Mutations in a nanobody directed at elongation factor 1-beta

The target is elongation factor 1-beta from the TACK group, or possibly one domain of it: MAENALLIEIIPDDPDVNLDEILKKIQDTLPADVTLKDYKVEPFVFGLNKLKIMLIIPEKEGLTTEIEETINSIPGISAEILSITRL

The binder, numbered sequentially rather than by an antibody scheme, starts as this nanobody: DVQLVESGGGLVQPGGSLRLSCAASGDISSINLMGWYRQAPGKQRELVATILRRGKTLYADSVKGRFTISRDNAKNTVYLQMNSLRPEDTAVYYCNAVRYLGLGSRVEYWGQGTLVTVSS

Folding the sequences together gives this model.
């Protein structure tokens, strides 16, 4: 099966944003054929933490754009794709 | 590999302005963020401003409203416009770039720095 690993970084707008709740919202809004493989919360800058997630996704036209836009629609955060790796 | 070259530092009076440049070259296609750090004598290096690939910017409280980070993707260059300079802004300014390799790993690249002195 042709699959890709998608590494995404999520940065909250302020320190009070609950990244555990953000992770749950992400899992609830992602398409069914997208799998959350792993995640990590780590310190970032200026008192912020960031959430990094590793998604396993099928090779499918437009899916990476859809995922990025879906996550960025969540209030209180900004998301960026860091890398895409074919498995 | 990635090479970062800073320029634009110098001596300026309080209230003055400088624009720093950081030209990036080499294997730069996968750089995830770039930023400016500074280190004053006897102090630890501190982040001043950073810009993410999608253009989000973040600033230290001490420079908000006075410094602006920006990027020209065609030139692979990041700028720091420093206005209303104060003696406490005196430092060596370093350009930094980060490439993420996975959840727990990253590579950081640093320039050699450019000196900014704010003094009468």
């Amino acid at each position: 099966m042709a699959e890709n690993a998608l590494l995404i970084e999520i940065i909250p707008d302020d320190p009070d944003v609950n990244l555990d709740e953000i992770l749950k919202k992400i899992q609830d809004t992602l398409p069914a054929d997208v799998t959350l493989k792993d995640y990590k919360v780590e310190p970032f800058v200026f008192g912020l933490n960031k959430l990094k997630i590793m998604l396993i996704i099928p090779e499918k036209e437009g899916l990476t754009t859809e995922i990025e836009e879906t996550i960025n629609s969540i209030p209180g955060i900004s998301a960026e794709i860091l890398s895409i790796t074919r498995l | 590999d990635v090479q970062l070259v800073e320029s634009g530092g110098g001596l300026v009076q309080p209230g003055g302005s400088l624009r720093l440049s950081c030209a990036a070259s080499g294997d730069i296609s996968s750089i995830n963020l770039m930023g400016w750090y500074r280190q004053a004598p006897g102090k630890q290096r501190e982040l001043v401003a950073t810009i993410l690939r999608r253009g989000k910017t973040l600033y230290a409280d001490s420079v908000k409203g006075r410094f602006t980070i920006s990027r020209d993707n065609a030139k692979n260059t990041v700028y720091l416009q420093m206005n209303s300079l104060r003696p406490e802004d005196t430092a060596v300014y370093y350009c930094n770039a980060v490439r993420y390799l996975g959840l727990g790993s990253r590579v950081e690249y640093w320039g050699q720095g450019t000196l900014v002195t704010v003094s009468s």

All structures and binding outcomes described here are computed predictions, and none comes from an experiment.

The first design changes binder Arg54 to Lys in CDR2. The arginine forms a salt bridge with Glu68 on a target helix, lies against target Glu80 and hydrogen-bonds to it through its own backbone. According to the prediction, the mutation makes the binder far worse at holding the target. No reliable binding mode emerges, so contacts cannot explain why keeping the charge is insufficient here. The starting sequence remains the current lead.

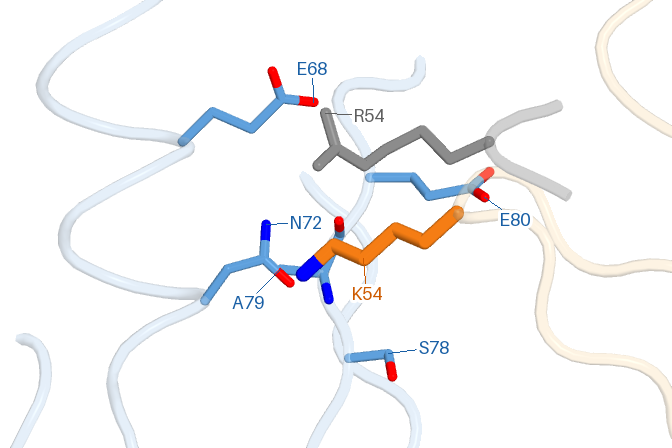
Arg54 to Lys, overlaid on the earlier pose near target Glu68 and Glu80, with the old side chain gray, the new one orange and target residues blue. Dashes in these pictures mark polar contacts in a single prediction; the text counts only contacts that most of the models share.

The second design changes Leu103 to Tyr in CDR3. The leucine rests against target strand residues Leu7, Asp38, Tyr39, Lys52 and Ile53, and its backbone hydrogen-bonds to Lys52. The mutation is predicted to harm binding and is dropped. The tyrosine lies against target Met54 instead, and binder Gly102 loses its own backbone bond to Lys52, suggesting that the ring is too large for the leucine's place.

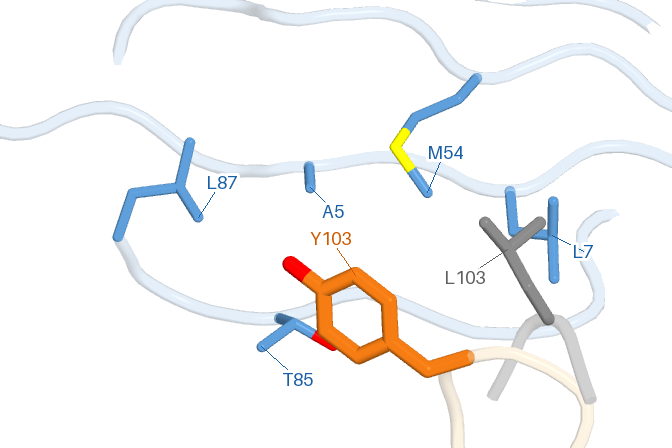
Leu103 to Tyr near target Leu7 and Met54, with the old binder overlaid on the new pose.

The next design combines Leu33 to Ile in CDR1 with Arg54 to Thr. Leu33 touches target Phe44, while Arg54 pairs with Glu68. This variant loses much of its predicted affinity and is discarded. It cannot be placed reliably on the target. Threonine cannot form the salt bridge, but the effects of the two mutations are inseparable.

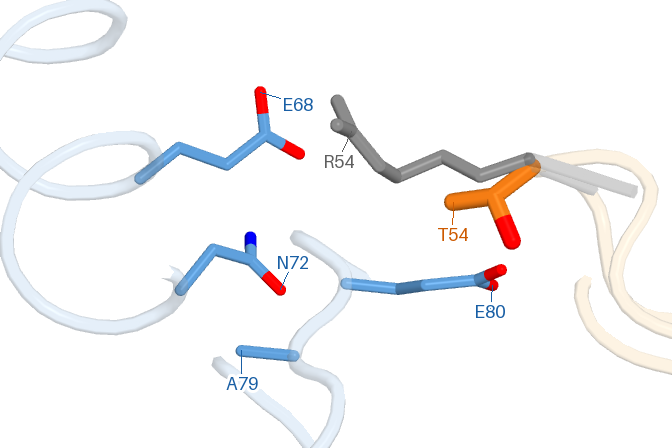
Arg54 to Thr, overlaid on the earlier pose near target Glu68 and Glu80.

Gly55 to Ser is then paired with Leu103 to Arg. The glycine only grazes target Glu80, whereas the leucine is well packed between Leu7 and Lys52. Adding these mutations should make binding far weaker, and neither is kept. The complex has no dependable model. A positive charge beside target Lys52 is a plausible cause, although the serine may contribute.

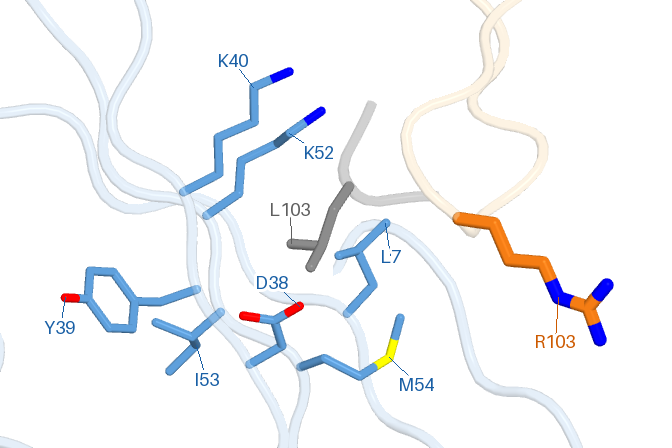
Leu103 to Arg, overlaid on the earlier pose near target Leu7, Asp38 and Lys52.

The fifth design changes Gly104 to Tyr in CDR3, where the glycine makes only glancing contact with target Lys40 and Lys52. After this mutation the predicted affinity is higher, and the design becomes the current lead. The tyrosine hydrogen-bonds to target Asp38 and lies along Lys40. It probably helps by covering unused surface, with a ring suited to the lysine's hydrocarbon stem and a hydroxyl suited to the carboxylate.

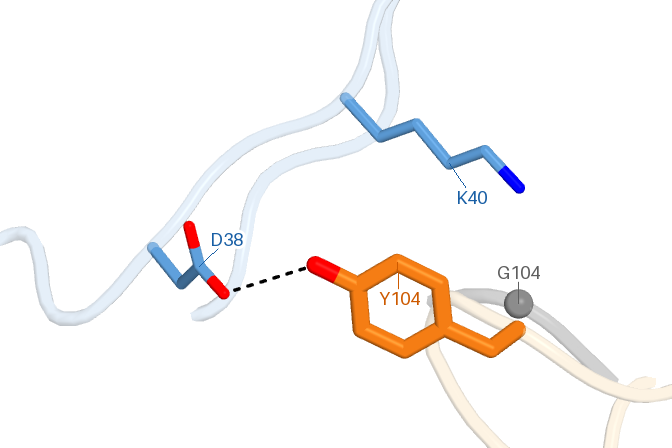
Gly104 to Tyr beside target Asp38 and Lys40.

Arg54 to Lys is tried again, now with Tyr104 present and the arginine still engaging target Glu68 and Glu80. Computed binding holds about steady, and the current lead is unchanged. Lysine keeps the salt bridge and the backbone bond. It can thus stand in for arginine in this background, perhaps because the added CDR3 contacts make the interface more forgiving than it was at the start.

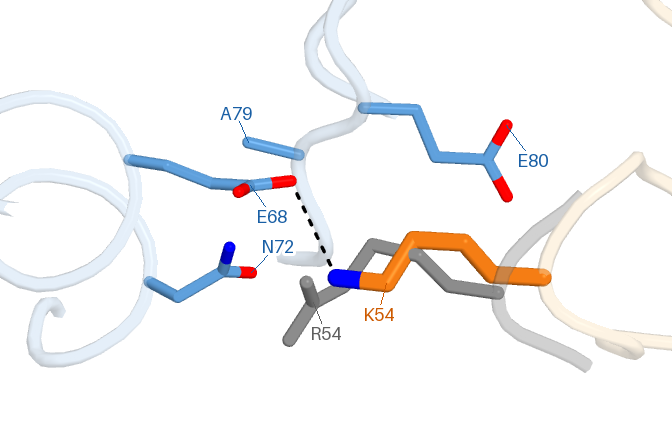
Arg54 to Lys near target Glu68 and Glu80.

The following design joins Asn32 to Phe in CDR1 with Arg54 to Ser. Asn32 touches target Leu82 and hydrogen-bonds to its backbone, and Arg54 supplies the charge for Glu68. According to the prediction, the pair makes the binder far worse at holding the target, so it is set aside. Phenylalanine contacts target Glu9, Glu80 and Leu82 but lacks the hydrogen bond, while serine keeps the backbone bond to Glu80 without the salt bridge. Either polar loss could be responsible.

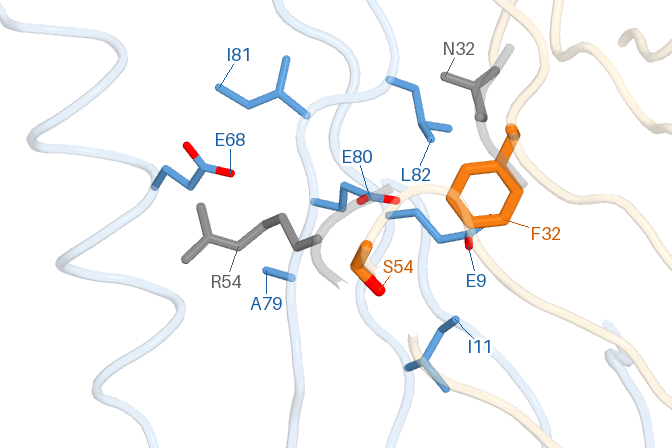
Asn32 to Phe and Arg54 to Ser, with target Glu9, Glu68, Glu80 and Leu82.

The eighth design carries Gly55 to Thr and Lys56 to Asp in CDR2. Gly55 is marginal to the interface, but Lys56 touches target Ile11 and Ser78 and forms a salt bridge with Asp13 in a target loop. For modelled binding the combination is very harmful, and it is rejected. The threonine finds no lasting partner, and the aspartate only brushes Ser78. Reversing the charge near Asp13 is the likelier cause, though it is not tested alone.

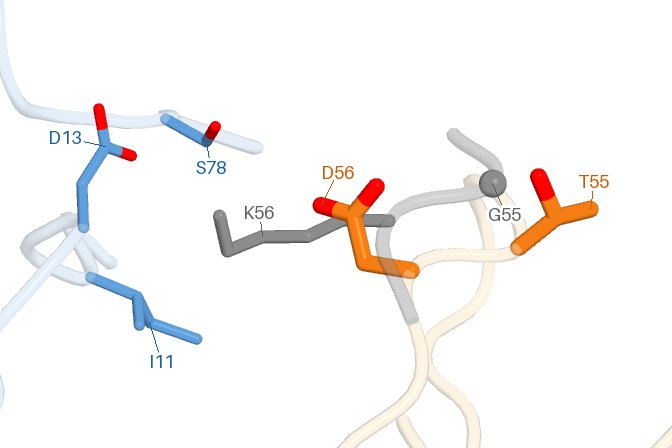
Gly55 to Thr and Lys56 to Asp, with target Ile11, Asp13 and Ser78.

Next comes Arg53 to Lys, at a CDR2 residue whose backbone hydrogen-bonds to target Glu80. The variant roughly keeps its predicted affinity and does not replace the current lead. Lysine preserves the bond, as expected for an interaction made by the main chain.

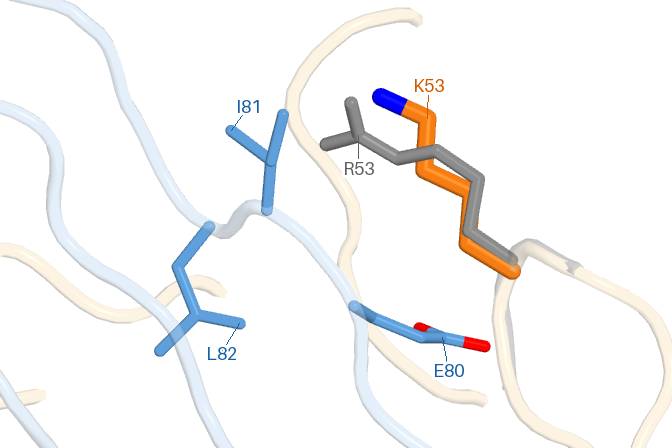
Arg53 to Lys near target Glu80, Ile81 and Leu82.

The tenth design combines Leu58 to Tyr in CDR2 with Ser105 to Tyr in CDR3. Leu58 sits against target Phe44, Phe46 and Leu48, while Ser105 has no persistent contact. Adding these mutations should make binding tighter, and both pass into the current lead. Tyr58 retains the leucine's partners and also reaches target Ile11 and Val45, whereas Tyr105 remains without a stable partner. Fuller coverage of this hydrophobic patch is the likely reason, but an indirect effect of Tyr105 cannot be excluded.

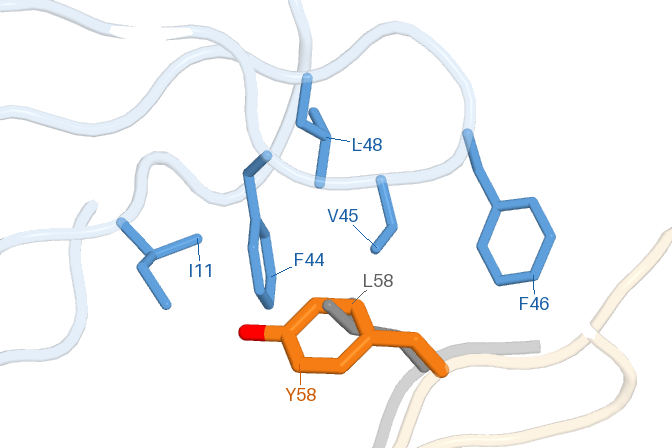
Leu58 to Tyr among target Ile11, Phe44, Val45, Phe46 and Leu48.

Tyr59 to Ser is then combined with Tyr100 to Arg. Tyr59 just reaches target Phe46, and Tyr100, in CDR3, hydrogen-bonds to target Lys50 and rests on Leu82. After these mutations the predicted affinity is much lower, and both are dropped. Ser59 stays peripheral. Arg100 forms salt bridges with target Glu9 and Glu42 but comes close to Lys50 and Lys52, and binder Tyr58 and Leu103 lose some packing. Repulsion may outweigh the new salt bridges, although losing the Tyr59 ring could also matter.

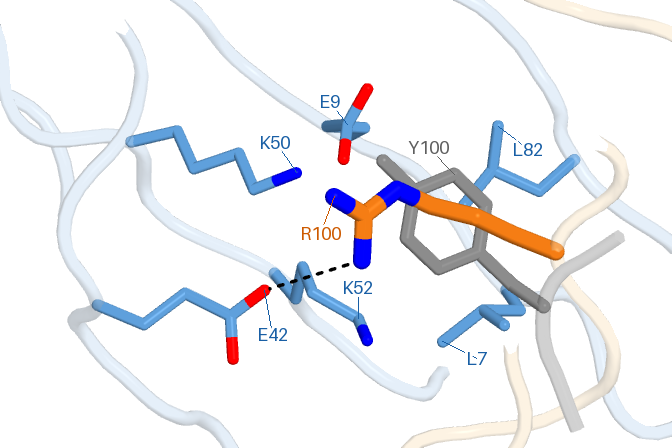
Tyr100 to Arg among target Glu9, Glu42, Lys50 and Lys52.

The twelfth design changes Gly102 to Tyr, where the glycine lightly touches target Leu7, Lys52 and Met54. Computed binding worsens, and the glycine stays. The ring gains no substantial contact, while binder Leu103 loses target Tyr39 and Ile53 and binder Tyr58 loses Val45. Glycine may allow the loop shape that seats Leu103.

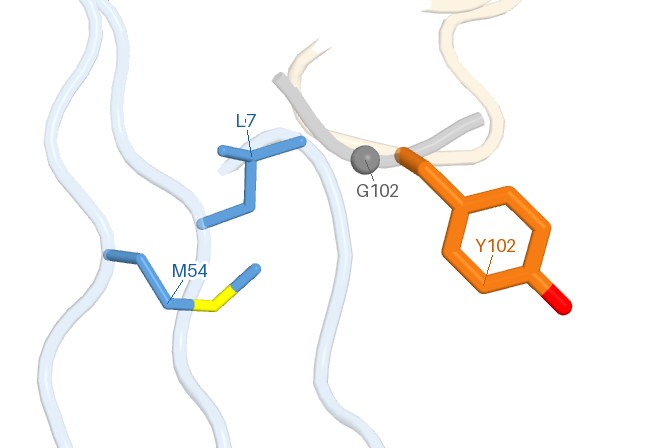
Gly102 to Tyr near target Leu7 and Met54.

Leu103 to Lys follows, replacing a residue that now touches target Met54 as well as Leu7, Asp38, Tyr39, Lys52 and Ile53. According to the prediction, the binder becomes far worse at holding the target, and the leucine is retained. No trustworthy pose is found. Together with the tyrosine and arginine designs, this suggests a site suited to a compact, nonpolar side chain.

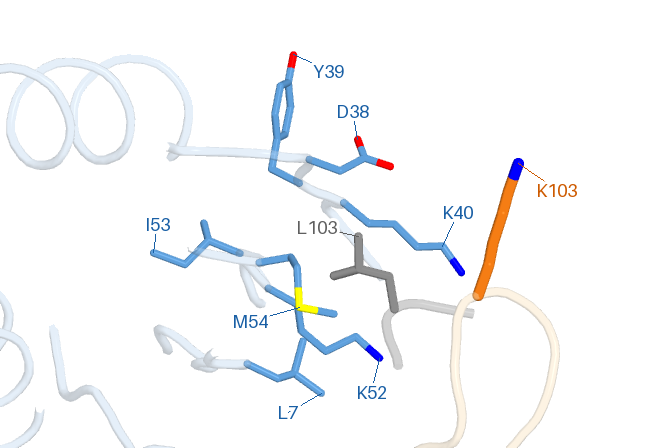
Leu103 to Lys, overlaid on the earlier pose near target Leu7, Asp38 and Lys52.

The next design changes Leu52 to Trp in CDR2, where the leucine lies against target Ile11 and Glu80. The mutation is predicted to be very harmful to binding and is not adopted. Tryptophan additionally reaches target Glu9, Ser78 and Ala79, but binder Arg53 and Arg54 both lose their backbone bonds to Glu80. Its bulk probably displaces the loop from the target strand.

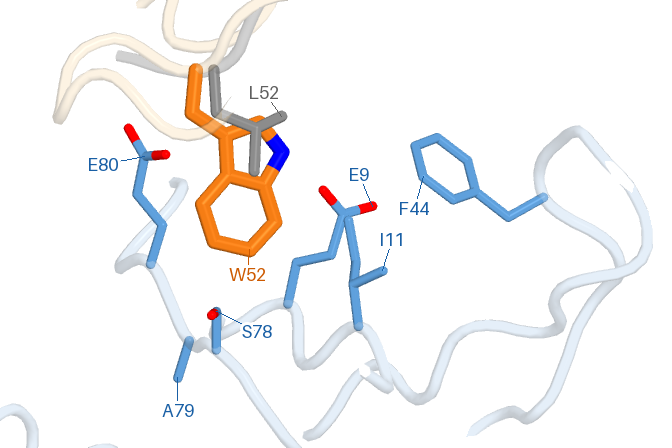
Leu52 to Trp among target Glu9, Ile11, Ser78, Ala79 and Glu80.

Another design changes Arg53 to Asn, at the position bonded through its backbone to target Glu80. This variant gains predicted affinity and becomes the current lead. The bond persists, while binder Leu33 loses contact with target Phe44 and binder Leu52 with Ile11. These contacts do not explain the gain, though they indicate that the bond needs no positive side chain.

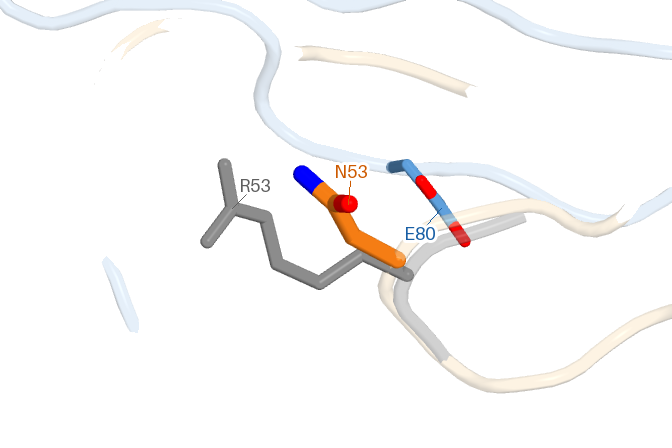
Arg53 to Asn beside target Glu80.

Leu52 to His is then tried, with the leucine now resting only on target Glu80. Adding this mutation should make binding far weaker, so the current lead stands. Histidine hydrogen-bonds to target Glu9 and touches Ile11 and Phe44, but binder Arg54 loses its backbone bond to Glu80. As with tryptophan, a ring here seems to gain contacts at the expense of the loop's position.

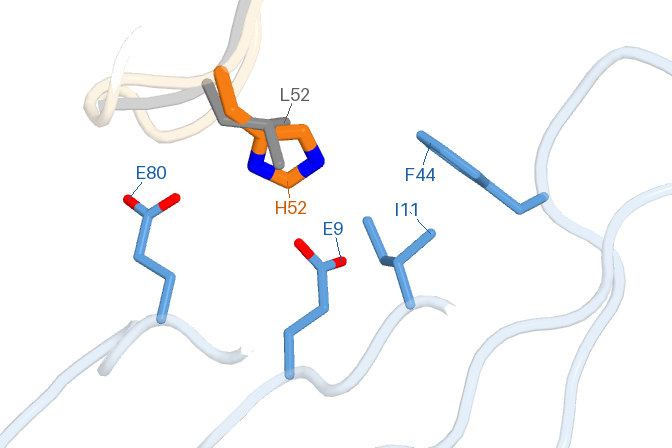
Leu52 to His among target Glu9, Ile11, Phe44 and Glu80.

The best design overall carries Arg53 to Asn, Leu58 to Tyr, Gly104 to Tyr and Ser105 to Tyr. It has a confidently modelled interface and is predicted to bind far better than the starting nanobody. Its sequence is: DVQLVESGGGLVQPGGSLRLSCAASGDISSINLMGWYRQAPGKQRELVATILNRGKTYYADSVKGRFTISRDNAKNTVYLQMNSLRPEDTAVYYCNAVRYLGLYYRVEYWGQGTLVTVSS

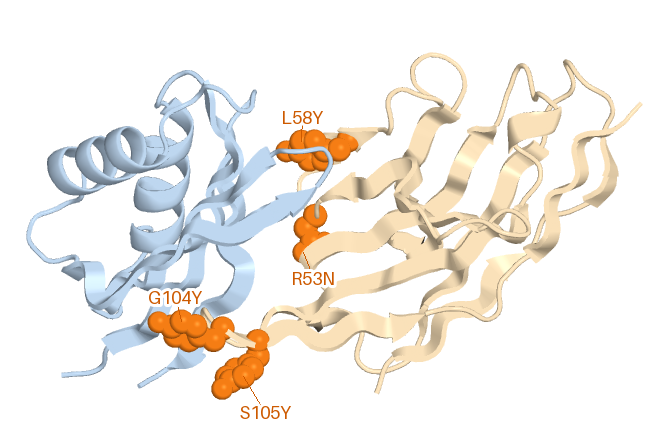
The final complex, with the target pale blue, the binder pale orange and side chains that differ from the start shown as orange spheres.

For this target, the predictions favor a CDR2 whose backbone at positions 53 and 54 bonds to target Glu80, with leucine at 52 and asparagine at 53. They favor positive residues at 54, preferably arginine, and 56, facing target Glu68 and Asp13. The hydrophobic patch around target Phe44, Val45 and Phe46 appears to suit Tyr58, alongside framework Leu47 and Ala60, while binder Asn32 and Tyr100 meet target Leu82. In CDR3 they favor glycine at 102, leucine at 103 and a tyrosine at 104 that reaches target Asp38 and Lys40. They disfavor rings at 52, 102 and 103, positive charge at 103 and probably 100, and probably negative charge at 56. Added contacts tend to help only when existing backbone bonds and packing survive.